# Fitting a nanobody to the loops of serine acetyltransferase

This site on bacterial serine acetyltransferase is mostly loops, where small nonpolar patches sit among charged side chains and exposed backbone. A binder has to cover the greasy parts while replacing the hydrogen bonds that polar groups lose when water is pushed aside.

Target sequence: MIVIRLYRIGNLLHRKSWFRLAKLVSYLNRFLFAVWLPSSAKIGRNFKLGYGGLGVVIHKDAIIGDNVLIAQNVTIGRNFGDKKVPVIGNDVYVGTGSVIFGEITIGNNVIIGSNTLVNKSIPDNTTVVGNPMKIIQSNRIKKYYELDTKTDPCKKTVLKNH

Starting nanobody: EVQLVESGGGVVQPGGSLRLSCAASGFTFRYIFDYWYRQAAGIERELIASIDMGGVTFYVDSVKGRFTISRDNSENTMYLQMNSLRAEDTGLYYCATGVMYGFRIKQVWGQGTLVTVSS

Backbone model:
Amino acid sequence: MIVIRLYRIGNLLHRKSWFRLAKLVSYLNRFLFAVWLPSSAKIGRNFKLGYGGLGVVIHKDAIIGDNVLIAQNVTIGRNFGDKKVPVIGNDVYVGTGSVIFGEITIGNNVIIGSNTLVNKSIPDNTTVVGNPMKIIQSNRIKKYYELDTKTDPCKKTVLKNH
Amino acid sequence: EVQLVESGGGVVQPGGSLRLSCAASGFTFRYIFDYWYRQAAGIERELIASIDMGGVTFYVDSVKGRFTISRDNSENTMYLQMNSLRAEDTGLYYCATGVMYGFRIKQVWGQGTLVTVSS
């Protein structure tokens, strides 16, 4: 995916302290694909964006682990007054239209349903939905990419995009 | 590098209390979730409580109101106060924390402390 390849190039430039070029890459992504994916964000391996990240906004200081999928129209931002921004663990799915903000931690193997307001930390192996956010499943074993759509109602309910 | 050591397990009667401790060593503790898990015989390990970097706690329904997670940053130690213990609380209790390696968050686990609730 070209959006992610551009981010990886920009991130490499940022790590080499070529900040102006790194920022230019971020603005190219914004201009060409309507995605704000700053070169300074720290994102792990196998990162995926739904619909090329259309309408995705990620804070410049965000930390995101491995095997994370972020659907379209997701915002990851800072709460007004906080010094820090969300930290997202590994194997996380974020459904379309969800907003994640504040000095919070999203654990490993978390599923966030569509249009969910995430303003509280979410522990490992948890599925959340809604506004206000509600936990609908705890101690889930299978990762979002391991769910069988035919037999798992969680995937049918929260993982509609692709 | 990073090591977690649980202590405070033992044998207790139903209705009794125990306080588990989890001491961290080999690092300066940094701002991720701290967890307590338990594992009963023949069952997969389950999360029972967590505390985030801002002190916000989460409990599963089976322990809510009976267990309290806390953290003492000056001692680099996390605790689990277990009250009103039941036979089904018997199991091996693990503490866990996330540690940042570059862009990745990795779980670090203790070796576990055994809690037995029996008459």

All structures and binding effects here are computed, and nothing has been measured. Numbering is sequential along each chain and follows no antibody scheme. Each mutant is built on the running best, initially the starting nanobody, and compared with it.

## Y35F

Binder Y35, in CDR1, rests against target P123 and D124 and hydrogen bonds to D124. With phenylalanine there, the predicted effect is strongly negative. The mutant has no reliable pose, but since only the hydroxyl is removed, its bond to the aspartate probably anchors the interface.

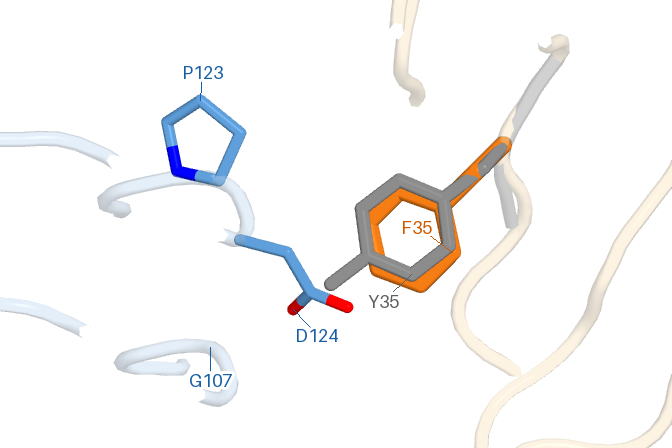
Y35F is laid onto the earlier pose near target G107, P123 and D124, with the old side chain gray, the new one orange and the target blue. Throughout, dashed lines are the polar contacts of just the one model drawn; the description keeps to bonds found in a majority of the models.

## Q107H

In CDR3, binder Q107 also hydrogen bonds to target D124. Histidine is predicted to be neutral, so glutamine stays. The ring keeps that bond and adds packing and a hydrogen bond with target N108, which shows that extra contacts need not improve a design.

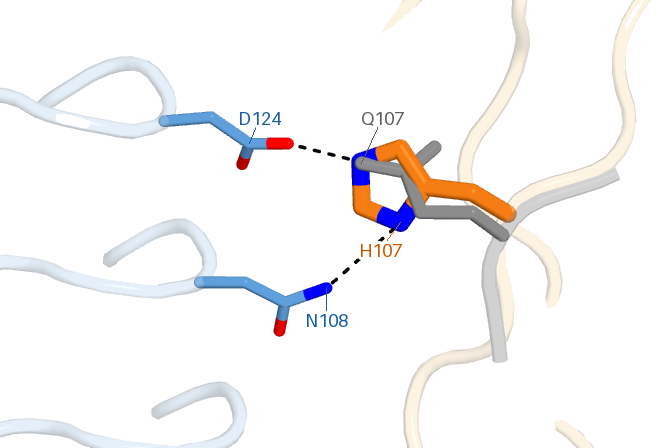
Q107H is shown with target N108 and D124.

## F103R

Binder F103, in CDR3, lies against target R15 and K42. Arginine has a negative predicted effect and leaves the binding orientation uncertain. A ring can rest on the hydrocarbon stems of these basic residues, whereas another positive charge is likely to be repelled.

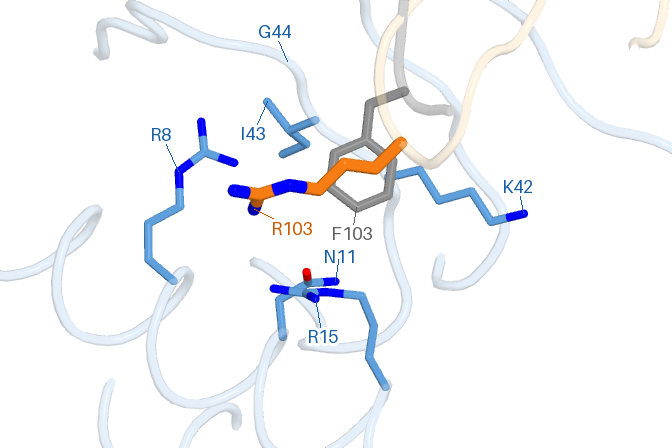
F103R is shown among target residues including R8, R15 and K42.

## F33T

The ring of binder F33, in CDR1, covers target T105, G107, I122 and P123. For threonine, the prediction is sharply negative. No dependable pose emerges, but a short, partly polar side chain plausibly leaves this patch unfilled.

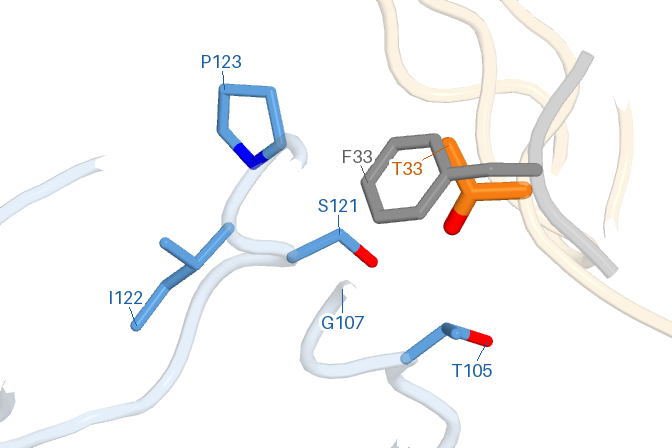
F33T appears beside target T105, G107, S121, I122 and P123.

## F33M

Methionine now replaces the same binder ring over target T105, G107, I122 and P123. The predicted effect is large and positive, making this the running best.

M33 lies against target T105 and S121, and binder Y35 gains a hydrogen bond to the backbone of target D124. Unlike threonine, methionine retains nonpolar reach, and it bends more freely than phenylalanine. That may let the neighboring tyrosine seat better.

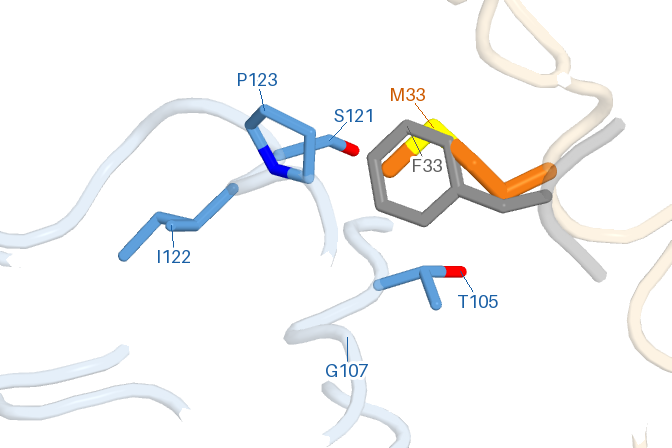
F33M appears beside target T105, G107, S121, I122 and P123.

## D52S/F103L

Binder D52, in CDR2, touches and hydrogen bonds to target S121, while binder F103 now contacts target K42 and I43. Together the mutations have a strongly negative predicted effect, with no trustworthy pose. Serine may fall short of its partner, or leucine may replace the flat ring poorly, but neither can be blamed alone.

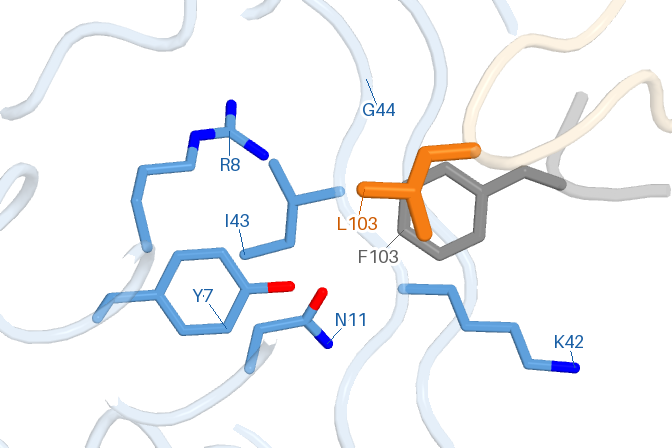
The F103L mutation is shown with target residues including K42, I43 and G44.

## Y35F/F58M

Binder Y35 now bonds to both the side chain and backbone of target D124, and binder F58, in CDR2, covers target P123 and I135. The pair comes out heavily negative in the prediction and cannot be placed reliably. Losing the hydroxyl could be enough, as it is earlier, so this says little about M58.

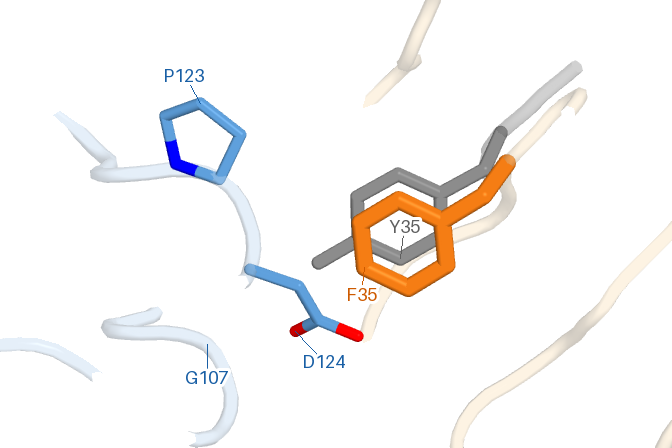
The Y35F mutation is shown with target G107, P123 and D124.

## I32L

Binder I32, in CDR1, only grazes target T105. Leucine has a positive predicted effect and joins the running best.

L32 settles against target V87. Binder M53 also gains contact with target I104, and binder F103 trades target I43 for R15. The two isomers are equal in size, so the benefit probably comes from shape, with leucine branching farther from the backbone.

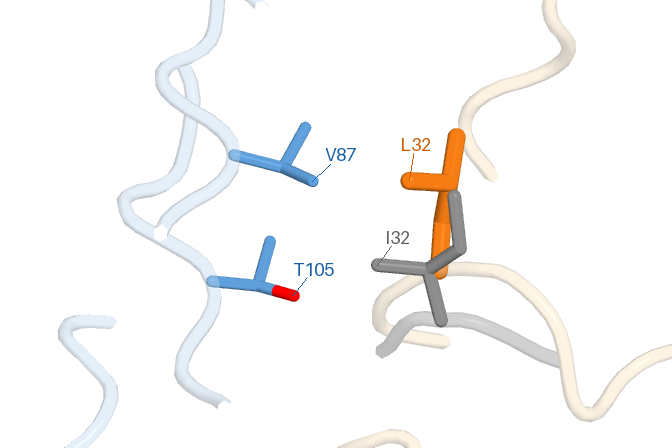
I32L is shown with target V87 and T105.

## I105L

Binder I105, in CDR3, makes a backbone hydrogen bond with target N90. The prediction for leucine is essentially unchanged, and isoleucine stays.

L105 keeps that bond, adds one with target N108 and touches target G89 and G107. Among other shifts, binder R104 gains a salt bridge to target D66, while binder M33 loses target I122 and P123. Gains and losses may cancel.

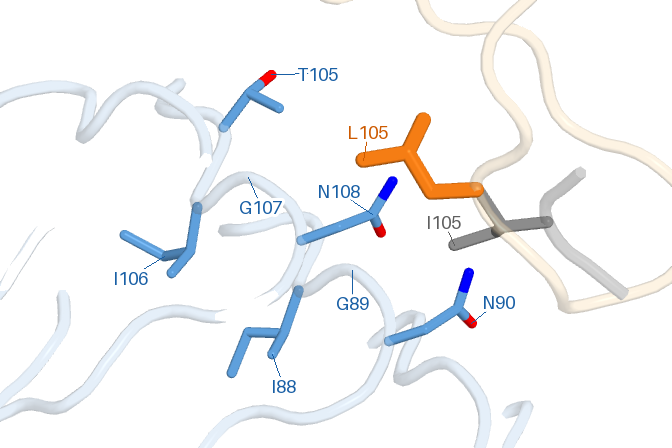
I105L is shown among target residues including G89, N90, G107 and N108.

## L32Q

This mutation puts an amide where binder L32 meets target V87. Its predicted effect is negative. Q32 finds no lasting contact, and binder M33 loses target I122, although binder R104 gains the salt bridge to target D66. A valine offers no side-chain hydrogen bonds, so glutamine presumably prefers water.

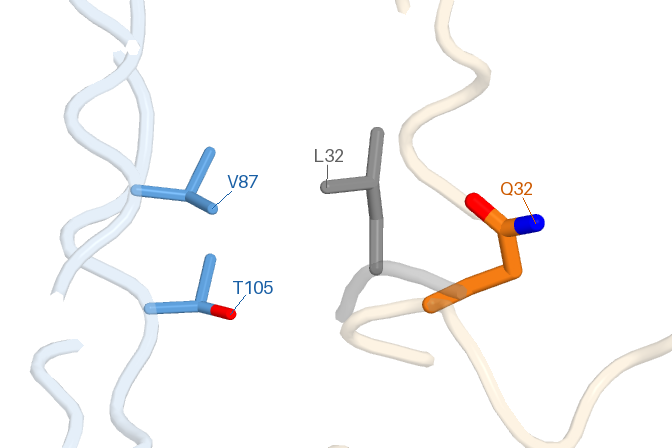
L32Q is shown with target V87 and T105.

## R104W

Binder R104, in CDR3, lies against target R45, bringing like charges close together. Replacing it with tryptophan has a large negative predicted effect.

W104 contacts target R45 and D66, while binder M53 loses target E103 and I104. Relieving the repulsion apparently does not pay. The bulky ring may shift the binder, and it cannot form the salt bridge to D66 that arginine makes in several models.

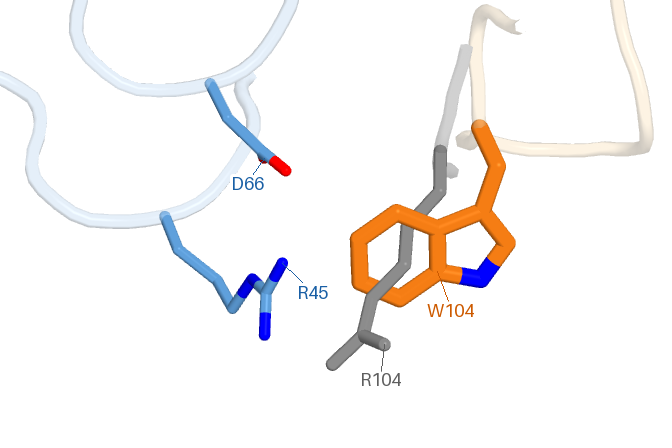
R104W is shown with target R45 and D66.

## G102Y

Binder G102, in CDR3, has no persistent contact with the target. With tyrosine the predicted effect is positive, and the mutation is carried forward.

Y102 has no persistent contact either, and binder M33 loses target I122, so the contacts do not explain the gain. One possibility is that replacing glycine restricts the loop's motion.

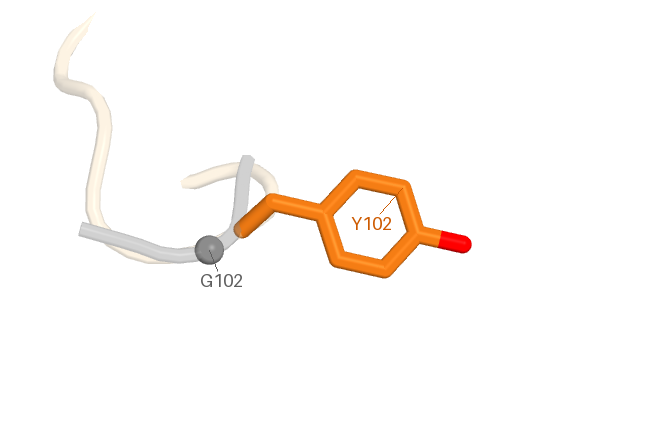
G102Y is shown with no target residue close enough to draw.

## Q107K

Lysine places a positive charge where binder Q107 hydrogen bonds to target D124. The predicted effect is negligible, leaving the running best unchanged. K107 forms a salt bridge to D124, but the cost of stripping water from the charges may offset their attraction.

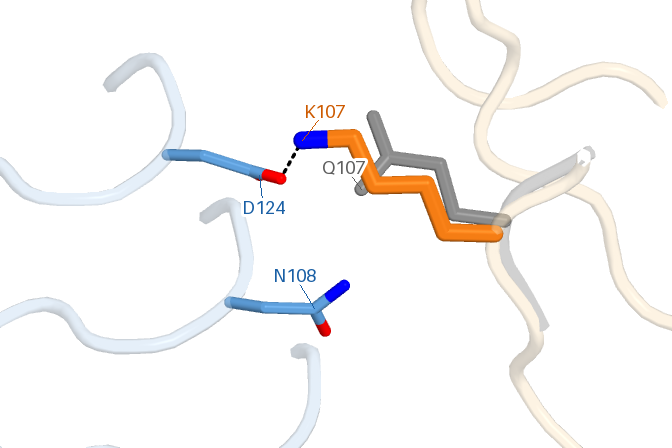
Q107K is shown with target N108 and D124.

## S50G/R104W

Binder S50, in CDR2, brushes target P123, and binder R104 now pairs with target D66 while remaining near target R45. The prediction for this mutant is strongly negative.

G50 makes no stable contact and W104 only skims D66. Binder F58 also loses target I135, and binder Q107 loses its bond to target D124. R104W is already unfavorable alone, so the role of S50G remains unclear.

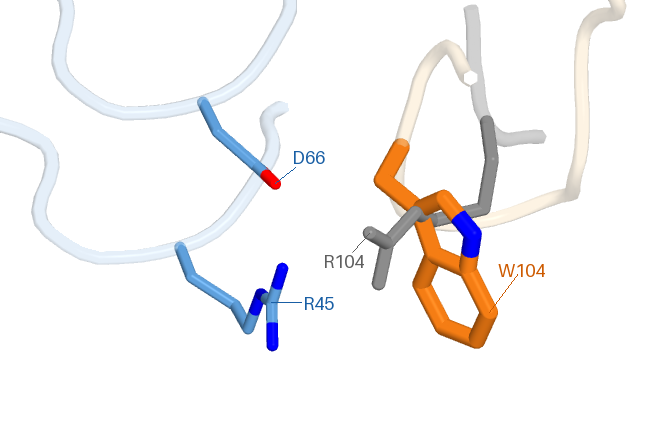
The R104W mutation is shown with target R45 and D66.

## F58Y/G98N

Binder F58 sits on target P123 and I135, while binder G98, in CDR3, has no steady partner. The combined predicted effect is positive, and both mutations enter the running best.

Y58 preserves the ring's packing and adds a hydrogen bond to target S138, while N98 bonds to target D124. Each plausibly satisfies a polar group without sacrificing existing contacts, but their contributions cannot be separated.

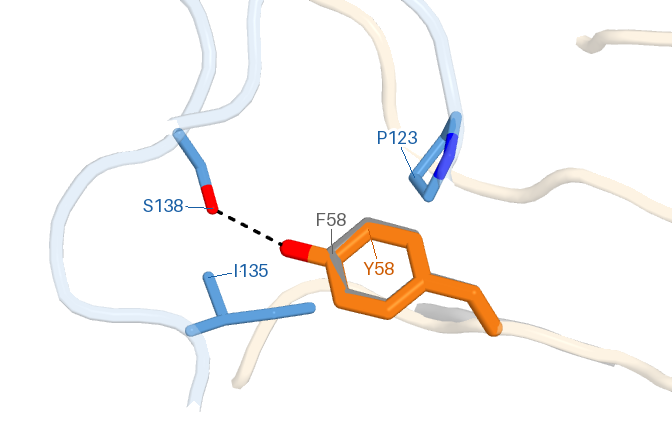
The F58Y mutation is shown with target P123, I135 and S138.

## Q107K alongside N98

Binder Q107 still bonds to target D124, which it now also shares with binder N98. Lysine again leaves the prediction about level and is not kept. The salt bridge forms, binder M33 regains target I122 and P123, and binder I105 touches target G89. Neutral donors may already serve the aspartate well enough.

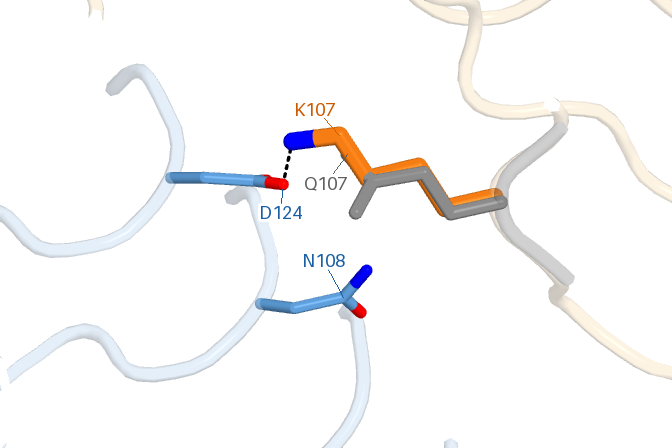
Q107K appears beside target N108 and D124.

## I105T

Threonine puts a smaller, polar side chain at binder I105, which has a backbone hydrogen bond with target N90. The predicted effect is neutral, so isoleucine remains.

The threonine makes only glancing contact with target V87, G89 and N90. Meanwhile binder L32 gains target T105 and binder M33 gains target I122, which may compensate for the lost bond.

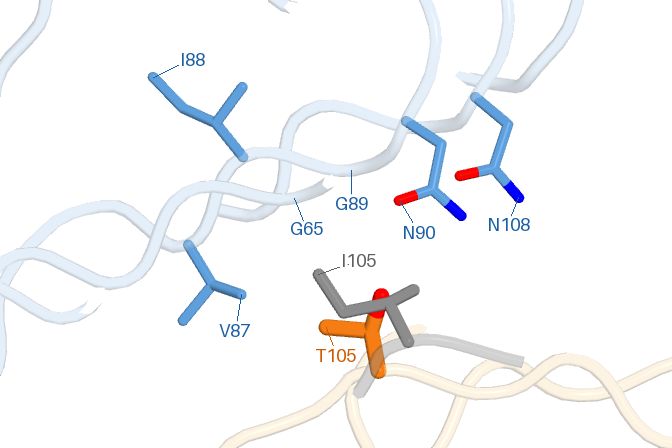
I105T is shown among target residues including V87, G89 and N90.

## The overall best: I32L/F33M/F58Y/G98N/G102Y

Final sequence: EVQLVESGGGVVQPGGSLRLSCAASGFTFRYLMDYWYRQAAGIERELIASIDMGGVTYYVDSVKGRFTISRDNSENTMYLQMNSLRAEDTGLYYCATNVMYYFRIKQVWGQGTLVTVSS

Relative to the start, these mutations together have a strongly positive predicted effect, and the interface is modelled with confidence.

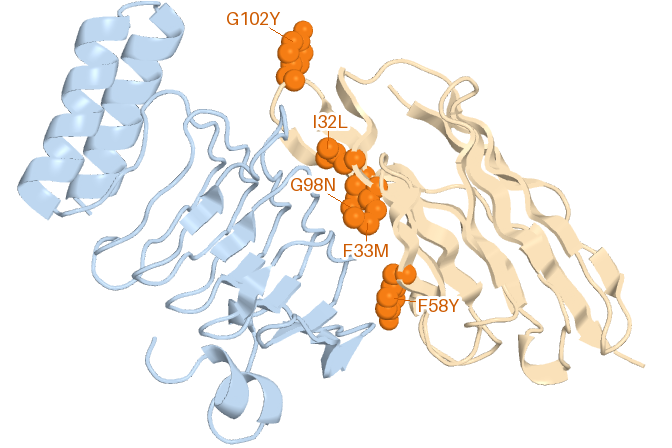
The final complex has the target in pale blue, the binder in pale orange and the side chains that differ from the start as orange spheres.

## What this target wants

The predictions favor an interface organized around target P123 and D124. Binder Y35 packs there and needs its hydroxyl, while binder N98 and Q107 supply further hydrogen bonds to the aspartate.

Nearby, they favor nonpolar side chains of the right shape: flexible methionine at binder position 33 against target T105, and leucine at binder position 32 against target V87. Binder Y58 combines packing on target P123 and I135 with a bond to S138, although its benefit is seen only together with N98. Tyrosine is preferred to glycine at binder position 102 despite making no steady contact.

On the binder, the predictions support keeping F103 and R104, and more tentatively D52, while positions 105 and 107 tolerate the alternatives tried without gain. They argue against removing the hydroxyl at 35, a short polar residue at 33, an amide at 32, a positive charge at 103 and tryptophan at 104.